The binder covers the N-terminal helix of a phage regulatory CII family protein from Pseudomonadota, a face where basic side chains flank a hydrophobic patch, along with a neighbouring loop. It is an 84-residue minibinder. All the structures and effects on binding described here come from prediction, and none from a laboratory measurement.

Target sequence: MKPDQKRRWHAMHARRLIAACGGLDESAGVCRVQKSQLSDYQSPHVEAFMPADVMADLEAYAGEPIYSRALVGELPEAAPVCLTEEVCDVVESAADLQRQVRRALADGSITPAEREALQRSHADLLAELAQVGAELARGA

Starting binder: DNYVKSLRIRSRGKGGGRPPLSFRLEFDKPVDEDLAKLIQEIVRVMEDPKEIVDFIKDILKDDGVDLNDDWDEFEAFLKAFKAQ

Backbone model:
């Protein structure tokens, strides 16, 4: 990834992490840097990168490794990203299935068309889980 | 090294019962492939359609690039994209 796009990529994930903490003011209260430095980290225009200790403090406060998870998925070589992407696909498909079930049951009953759509979503989820299993077996 | 004039954003289409959503962004000048890939990741990981649009606008403005498309239509697409 070119340097400008790398800077912007880091700014995006810093922005996501700061938002998960409740914004700049809340974030400044739980780490060693002030609001102005945090604002630079989330700007796509400024070459300022969040230090690892600040990232750790914010992620602990947010309760989720938002930025660290993204860093693990971004490897220097076209690394074994397939497993990470496959797991992300499973999570997204499961969330889609949950939303579809909730919407279908909100009407009081599942129509034949809704049932067929749910069956397709279930089949897709199973296929994505099989891809994860196959990738884990390759590592074994 | 590689440059593109447009970028198609698709849902993964793995949600079963609904066809995948698709929108083609047309740039007013070619952009590098790494920027196009970054735009796809921004759309995938950020949640709020308005924030996505604003962030992409800021990045494109830095590079002197605009969309030939209507930004309001793109935001409407993102609302549907995130709702599925």
């Amino acid at each position: 990834m070119k340097p400008d796009q790398k800077r912007r990529w880091h700014a995006m994930h810093a922005r996501r992490l700061i938002a998960a903490c409740g914004g700049l003011d809340e974030s400044a209260g739980v780490c060693r840097v002030q609001k102005s430095q945090l604002s630079d980290y989330q700007s796509p225009h400024v070459e300022a990168f969040m230090p690892a200790d600040v990232m750790a403090d914010l992620e602990a406060y947010a309760g989720e490794p938002i930025y660290s998870r993204a860093l693990v998925g971004e490897l220097p070589e076209a690394a074994p990203v397939c497993l990470t992407e496959e797991v992300c696909d499973v999570v997204e498909s499961a969330a889609d299935l949950q939303r579809q079930v909730r919407r279908a049951l909100a009407d009081g009953s599942i129509t034949p068309a809704e049932r067929e759509a749910l069956q397709r979503s279930h089949a897709d989820l199973l296929a994505e889980l099989a891809q994860v299993g196959a990738e884990l077996a390759r590592g074994a | 090294d590689n440059y593109v004039k447009s970028l198609r954003i698709r849902s993964r289409g793995k949600g079963g019962g609904r066809p995948p959503l698709s929108f083609r962004l047309e740039f007013d000048k070619p952009v590098d492939e790494d920027l196009a890939k970054l735009i796809q990741e921004i759309v995938r990981v950020m949640e709020d359609p308005k924030e996505i649009v604003d962030f992409i606008k800021d990045i494109l403005k830095d590079d002197g690039v605009d969309l030939n498309d209507d930004w309001d239509e793109f935001e409407a697409f993102l609302k549907a994209f995130k709702a599925q």

At the outset, the binder's first helix lays Leu38, Ile42 and Val45 along the target's Gln5, Arg8, Trp9, Met12 and Arg16. Its second helix puts Phe55 and Ile59 against the target's Pro44 and nearby helical residues, while Asp62 and Asp63 pair with the target's Arg8. The binder's Arg12 reaches a separate helix at Asp89. Each step makes substitutions in the best binder so far, which we call the reference.

The first step makes Gly13→Tyr, Asp32→His and Leu38→Phe, and the variant shows reduced predicted binding. In the binder loop, His32 loses the aspartate's hydrogen bond to the target's Gln5 and only grazes Lys2. Phe38 keeps the target's Arg8 and Trp9 but trades Gln5 for Met12, and position 13 makes no lasting contact either way. The binder shifts and loosens its hold on the target's N terminus. The larger ring may be displacing it, though His32 could equally be responsible.

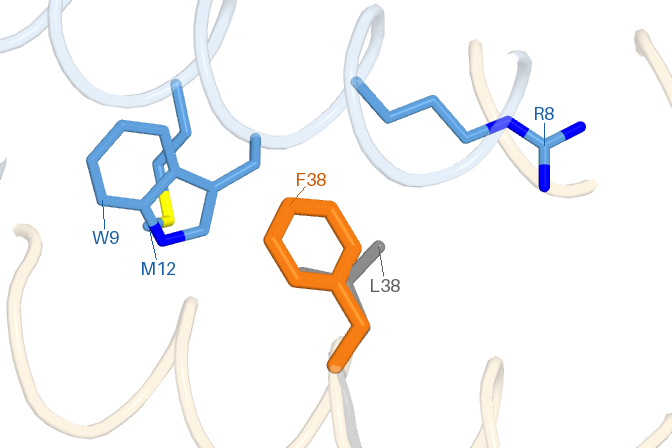
Leu38→Phe beside the target's Arg8, Trp9 and Met12, with the old binder laid onto the new pose; the old side chain is gray, the new one orange and the target's residues blue. Throughout, dashed lines are the polar contacts of just the one model drawn; the description keeps to bonds found in a majority of the models.

With Ile42→Glu, Asp58→Gln and Asp62→Glu, the binder is predicted to be a much weaker hit than the reference. No reliable placement emerges, so we have only the old contacts to go on. Ile42 rests on the target's Met12, Asp58 and Asp62 lie against its His45, and Asp62 also pairs with its Arg8. Pressing a carboxylate against methionine is a plausible cost, but the substitutions are not separated here.

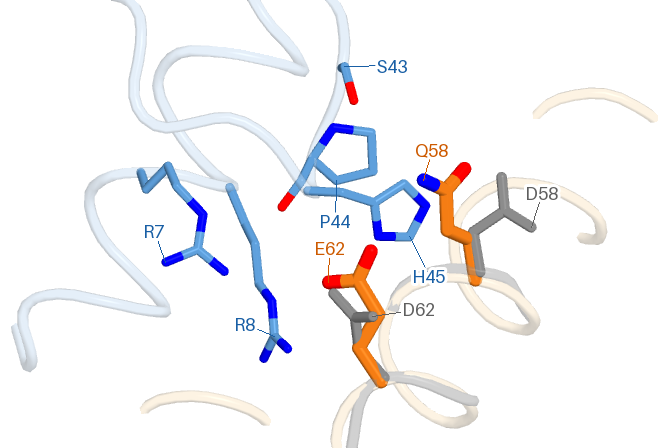
Asp62→Glu and Asp58→Gln near the target's Arg7, Arg8, Pro44 and His45, with the variant laid onto the earlier pose.

On the next prediction, Val45→Glu would make binding stronger. Valine, late in the first helix, touches the target's Met12 and Arg16 and hydrogen-bonds to Arg16 through its backbone. Glutamate preserves all this, reaches His13 and adds a salt bridge to Arg16, so its methylenes seem to do the packing while its tip answers the charge. The pose also shifts, and the binder's Arg8 and Arg10 find the target's Asp96 and Glu128, respectively. This variant becomes the reference.

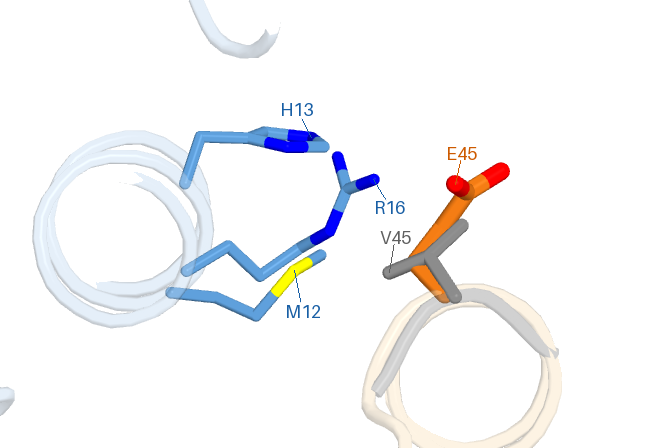
Val45→Glu with the target's Met12, His13 and Arg16, the old binder laid onto the new pose.

In the variant with Glu33→Leu, Gln40→Lys and Asp62→Glu, predicted recognition of the target is better. Positions 33 and 40 of the first helix previously had no stable partners. Leu33 now sits on the target's Ala130, and Lys40 bridges to its Glu86 and Asp89 and hydrogen-bonds to Gln131. Glu62 retains the salt bridges that aspartate was making to the target's Arg7 and Arg8, and adds a hydrogen bond to His45. Elsewhere the binder's Lys37 gains the target's Glu135, while its Arg8 and Glu26 lose their salt bridges. Each substitution suits its surroundings, so none can claim the gain alone. All three are carried forward.

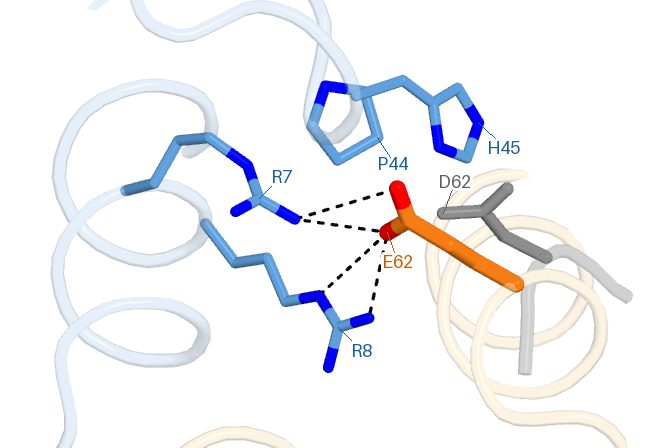
Asp62→Glu with the target's Arg7, Arg8, Pro44 and His45.

Val4→Ile, Glu26→Asp and Leu33→Met are expected to leave affinity about where it is. Ile4 lies on the target's Ala127 as valine does, and position 26 stays out of contact. Met33 extends from the target's Ala130 to Gln131 and Ala134, but the binder's Lys40 loses Glu86, and contacts with the target's Gln5 thin out. These shallow hydrophobic sites appear to accept either side chain. The reference stands.

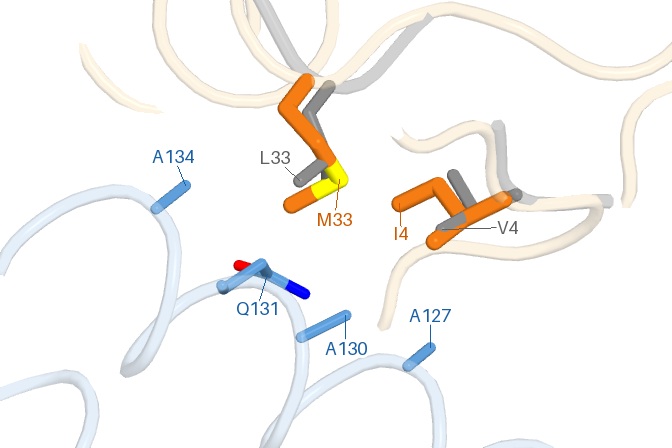
Leu33→Met and Val4→Ile against the target's Ala127, Ala130, Gln131 and Ala134.

If Arg10→Phe is made, the binder is predicted to bind about equally well. This first-strand arginine forms salt bridges with the target's Glu92, Asp96 and Glu128 and a hydrogen bond to Ser93. Phenylalanine gives those up and simply lies across Asp89, Glu92 and Ser93. Meanwhile the binder's Arg8 picks up Asp96, and its Pro19 and Pro20 settle against the target. That may compensate, or the bridges may be worth little once the cost of shedding water is paid. Arg10 stays.

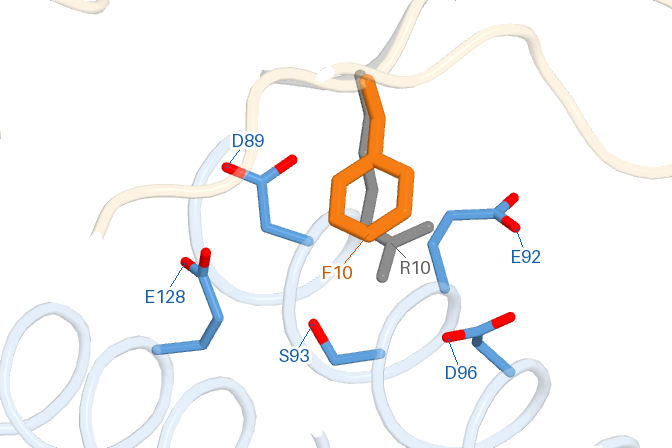
Arg10→Phe over the target's Asp89, Glu92, Ser93, Asp96 and Glu128.

The Glu41→Ile, Glu45→Gln and Asp63→Phe variant shows sharply reduced predicted binding. Ile41 cannot make the glutamate's hydrogen bond to the target's Trp9. Gln45 loses the salt bridge to Arg16 and merely brushes the target, and Phe63 gives up the target's Arg8 without finding another partner. Stripping this much negative charge from a binder facing a basic helix is a likely cause, although the blame cannot be apportioned.

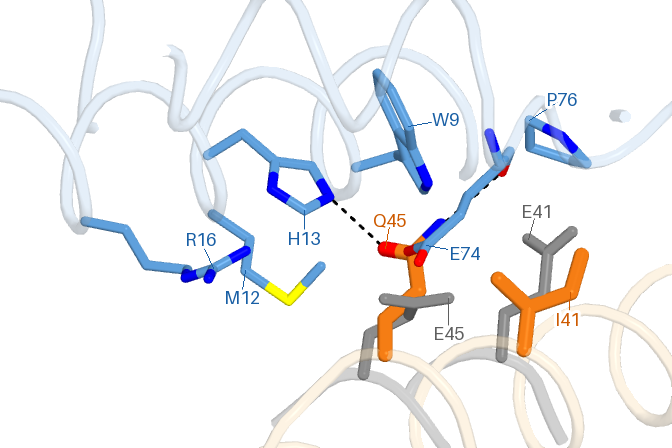
Glu45→Gln and Glu41→Ile near the target's Trp9, Met12, His13, Arg16 and Glu74.

A binder carrying Leu7→Val, Arg24→Gln and Phe55→Lys comes out as a far weaker predicted hit, with no trustworthy docking arrangement. In the reference, Leu7 hardly meets the target, Arg24 pairs with the target's Asp124, and Phe55 nestles among its Ala11, Met12, Arg15 and Pro44. Lysine at 55 is the natural suspect, because it replaces a ring with a positive charge in a largely apolar site beside an arginine. The lost Arg24 bridge could also contribute.

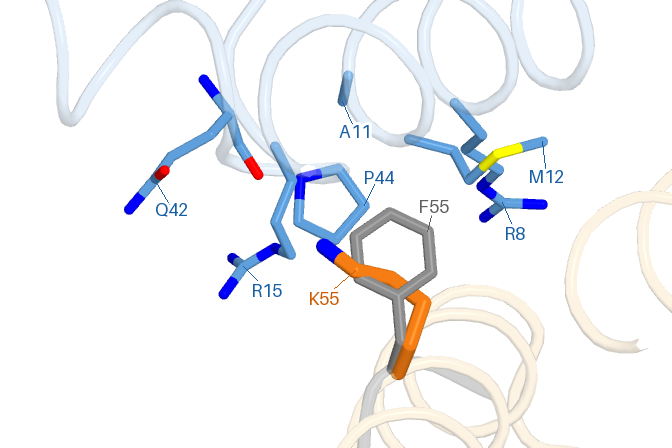
Phe55→Lys among the target's Arg8, Ala11, Met12, Arg15 and Pro44, with the variant laid onto the earlier pose.

By the next prediction, Asp63→Ala alone would make binding much weaker. The aspartate, on the second helix, pairs with the target's Arg8 despite lying near the like charge of Asp4. Alanine scarcely reaches the arginine, and the binder's Asp32 and Asp34 also lose hydrogen bonds to the target's N-terminal end. This single substitution suggests that the carboxylate helps seat the whole binder, and that its pairing outweighs any repulsion from Asp4.

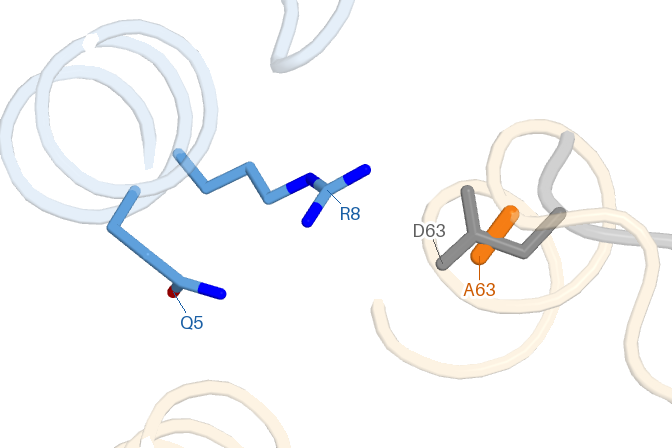
Asp63→Ala beside the target's Gln5 and Arg8.

With Lys37→Arg and Glu41→Gln, modelled recognition of the target improves. Arg37 keeps the lysine's bridge to the target's Glu135, adds another to Glu74 and lies against Arg138, a contact that guanidinium groups can tolerate despite their shared charge. Glu41 hydrogen-bonds to the target's Trp9 but sits close to its acidic Glu74, whereas Gln41 lets go of Trp9 and donates a hydrogen bond to Glu74. Together they seem to turn an unfavorable neighbour into a partner, and both enter the reference.

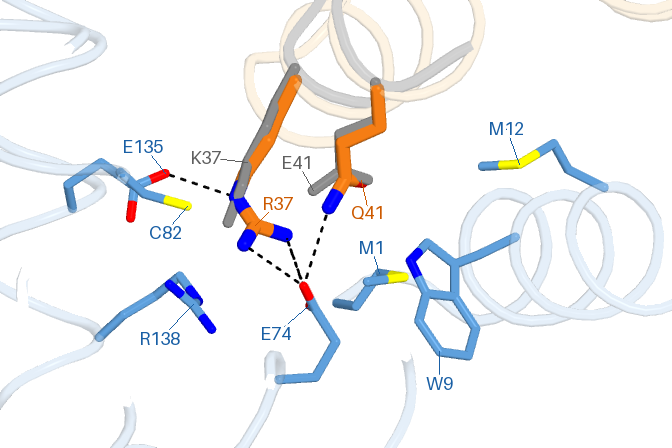
Lys37→Arg and Glu41→Gln with the target's Trp9, Glu74, Glu135 and Arg138.

Lys40→Gly with Glu62→Asp is expected to lower affinity. Glycine abandons the target's Glu86, Asp89 and Gln131, and is also a poor helix former. Asp62 keeps only the hydrogen bond to the target's His45, losing Arg7 and Arg8. Aspartate reached those arginines in an earlier reference, so its shorter length is not a complete explanation, and the loss of Lys40 may matter as much or more.

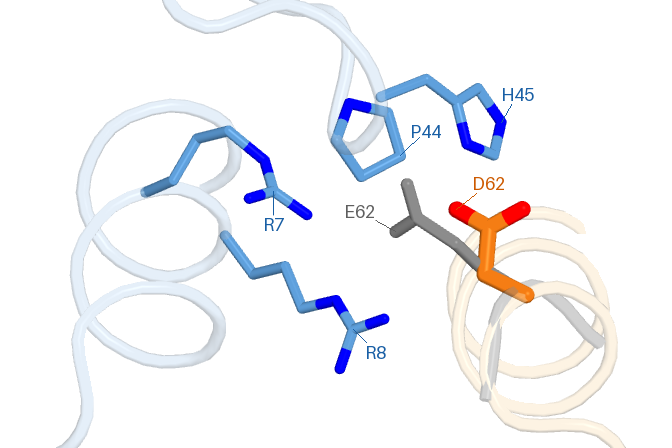
Glu62→Asp with the target's Arg7, Arg8, Pro44 and His45.

If Asp34→Asn is made, the binder should bind about as well as the reference, according to the prediction. Aspartate, near the start of the first helix, touches the target's Met1 and Gln5 and hydrogen-bonds to the Lys2 backbone. Asparagine only skims this region, and the binder's Asp32 loses contacts there too. The target's extreme N terminus therefore seems to contribute little by itself, and its loss in earlier steps may have been more symptom than cause. Asp34 is retained.

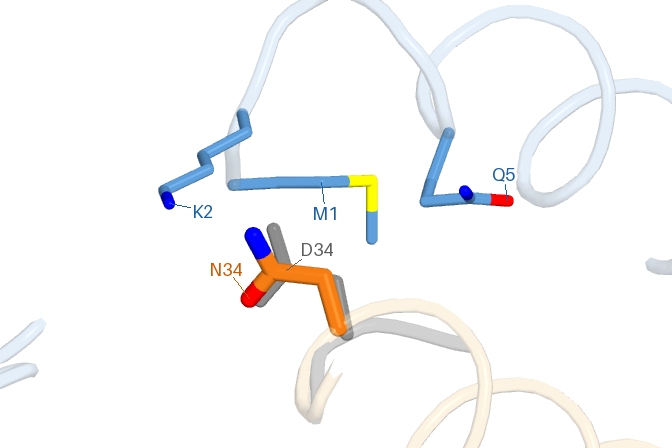
Asp34→Asn near the target's Met1, Lys2 and Gln5.

The Ile59→Leu variant shows reduced binding in the model. Both side chains sit on the second helix against the target's Arg8 and Pro44, and the small changes elsewhere look harmless, so the contacts do not explain the result. Isoleucine's branching may simply fit this spot better.

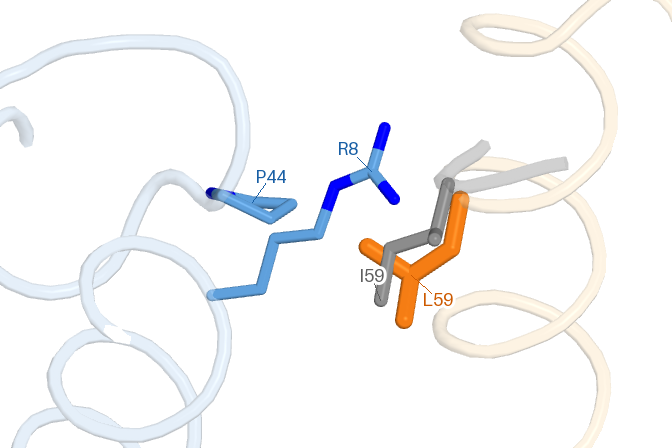
Ile59→Leu against the target's Arg8 and Pro44.

Combining Ser6→Ala, Leu35→Pro and Ile59→Leu gives a far weaker predicted hit that cannot be placed with confidence. Alanine removes the hydroxyl that bonds to the target's Asp124. Proline replaces a leucine resting on the target's Gln5 and may distort the binder's first helix. Since Leu59 alone costs less, the other substitutions probably add to the damage.

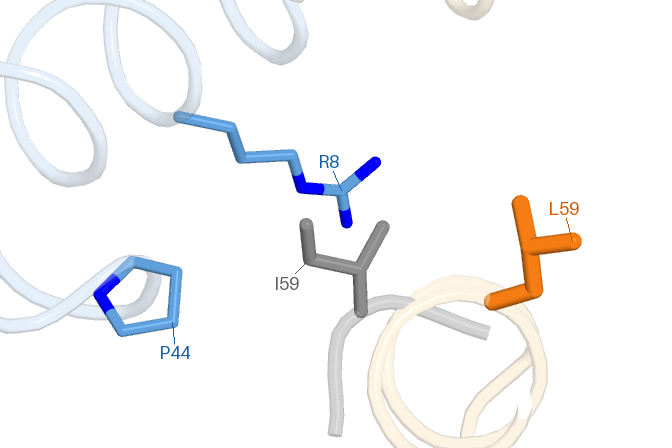
Ile59→Leu by the target's Arg8 and Pro44, with the variant laid onto the earlier pose.

On this step's prediction, Arg37→Tyr and Asp63→Tyr would weaken binding greatly. Tyr37 touches the target's Glu86 and Gln131 and hydrogen-bonds to Glu135, but the salt bridges to Glu74 and Glu135 are gone. Tyr63 lies on the target's Arg8 and hydrogen-bonds to it and to Gln5. Neutral contacts appear to be a poor exchange for charge pairs here, in keeping with the alanine and phenylalanine variants at 63.

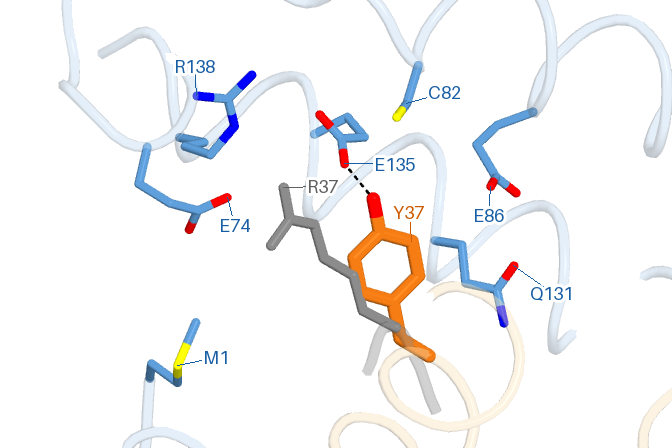
Arg37→Tyr among the target's Glu74, Glu86, Gln131, Glu135 and Arg138.

In the Tyr3→Phe, Asp32→Pro and Gln41→Tyr variant, computed recognition is much poorer. Phe3 loses a hydrogen bond to the target's Lys2, and Pro32 gives up both Lys2 and Gln5. Tyr41 makes new contacts with the target's Trp9, Met12 and His13 but leaves Glu74, as does the binder's Arg37. Losing that polar network may outweigh the new packing, though proline could also disturb the loop leading into the helix.

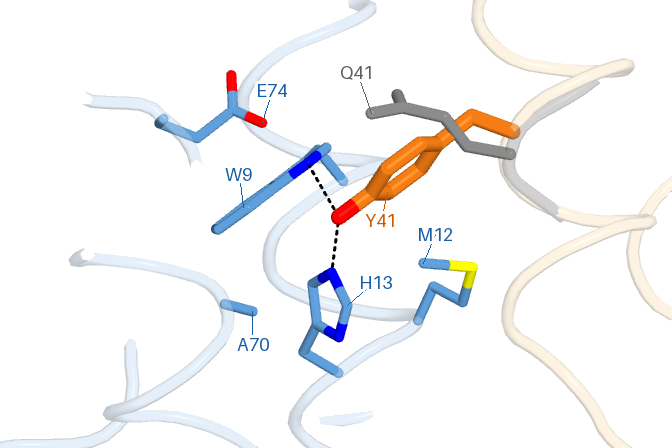
Gln41→Tyr with the target's Trp9, Met12, His13 and Glu74.

The best design overall is the reference established by Lys37→Arg and Glu41→Gln, which also carries Glu33→Leu, Gln40→Lys, Val45→Glu and Asp62→Glu. It is predicted to bind far better than the starting binder, with a confidently modelled interface.

Final binder: DNYVKSLRIRSRGKGGGRPPLSFRLEFDKPVDLDLARLIKQIVREMEDPKEIVDFIKDILKEDGVDLNDDWDEFEAFLKAFKAQ

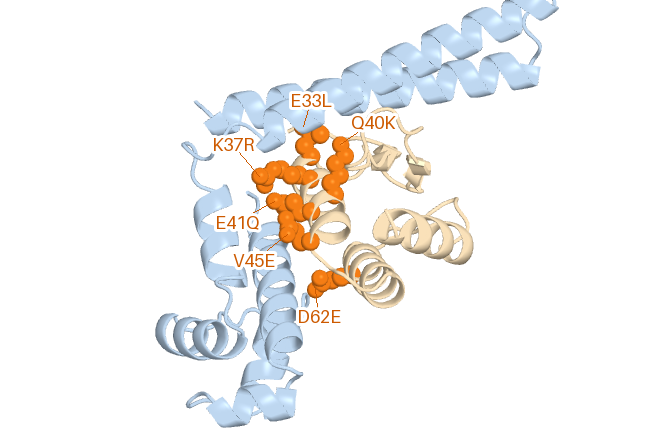
The final complex, with the target pale blue, the binder pale orange and the side chains that differ from the start as orange spheres.

For this target, the predictions favor a hydrophobic centre bordered by matched charges. The binder's Leu38, Ile42, Phe55 and Ile59 cover the target's Arg8, Trp9, Met12 and Pro44, and at 59 isoleucine is preferred even to leucine. The target's arginines call for carboxylates, with the clearest evidence for Asp63 against Arg8 and Glu45 against Arg16, supported by Glu62. The target's acidic Glu74, Glu86, Asp89 and Glu135 suit cations at binder positions 37 and 40 and a neutral amide at 41, with a modest hydrophobe at 33 over Ala130, though these were tested only in combination. Binder positions 4, 10, 26 and 34 tolerate the substitutions tried. The predictions argue most clearly against removing the charge at 63 and, from combined substitutions, against charges in the hydrophobic centre, aromatics in place of the polar residues at 37 and 41, and proline or glycine in or just before the first helix.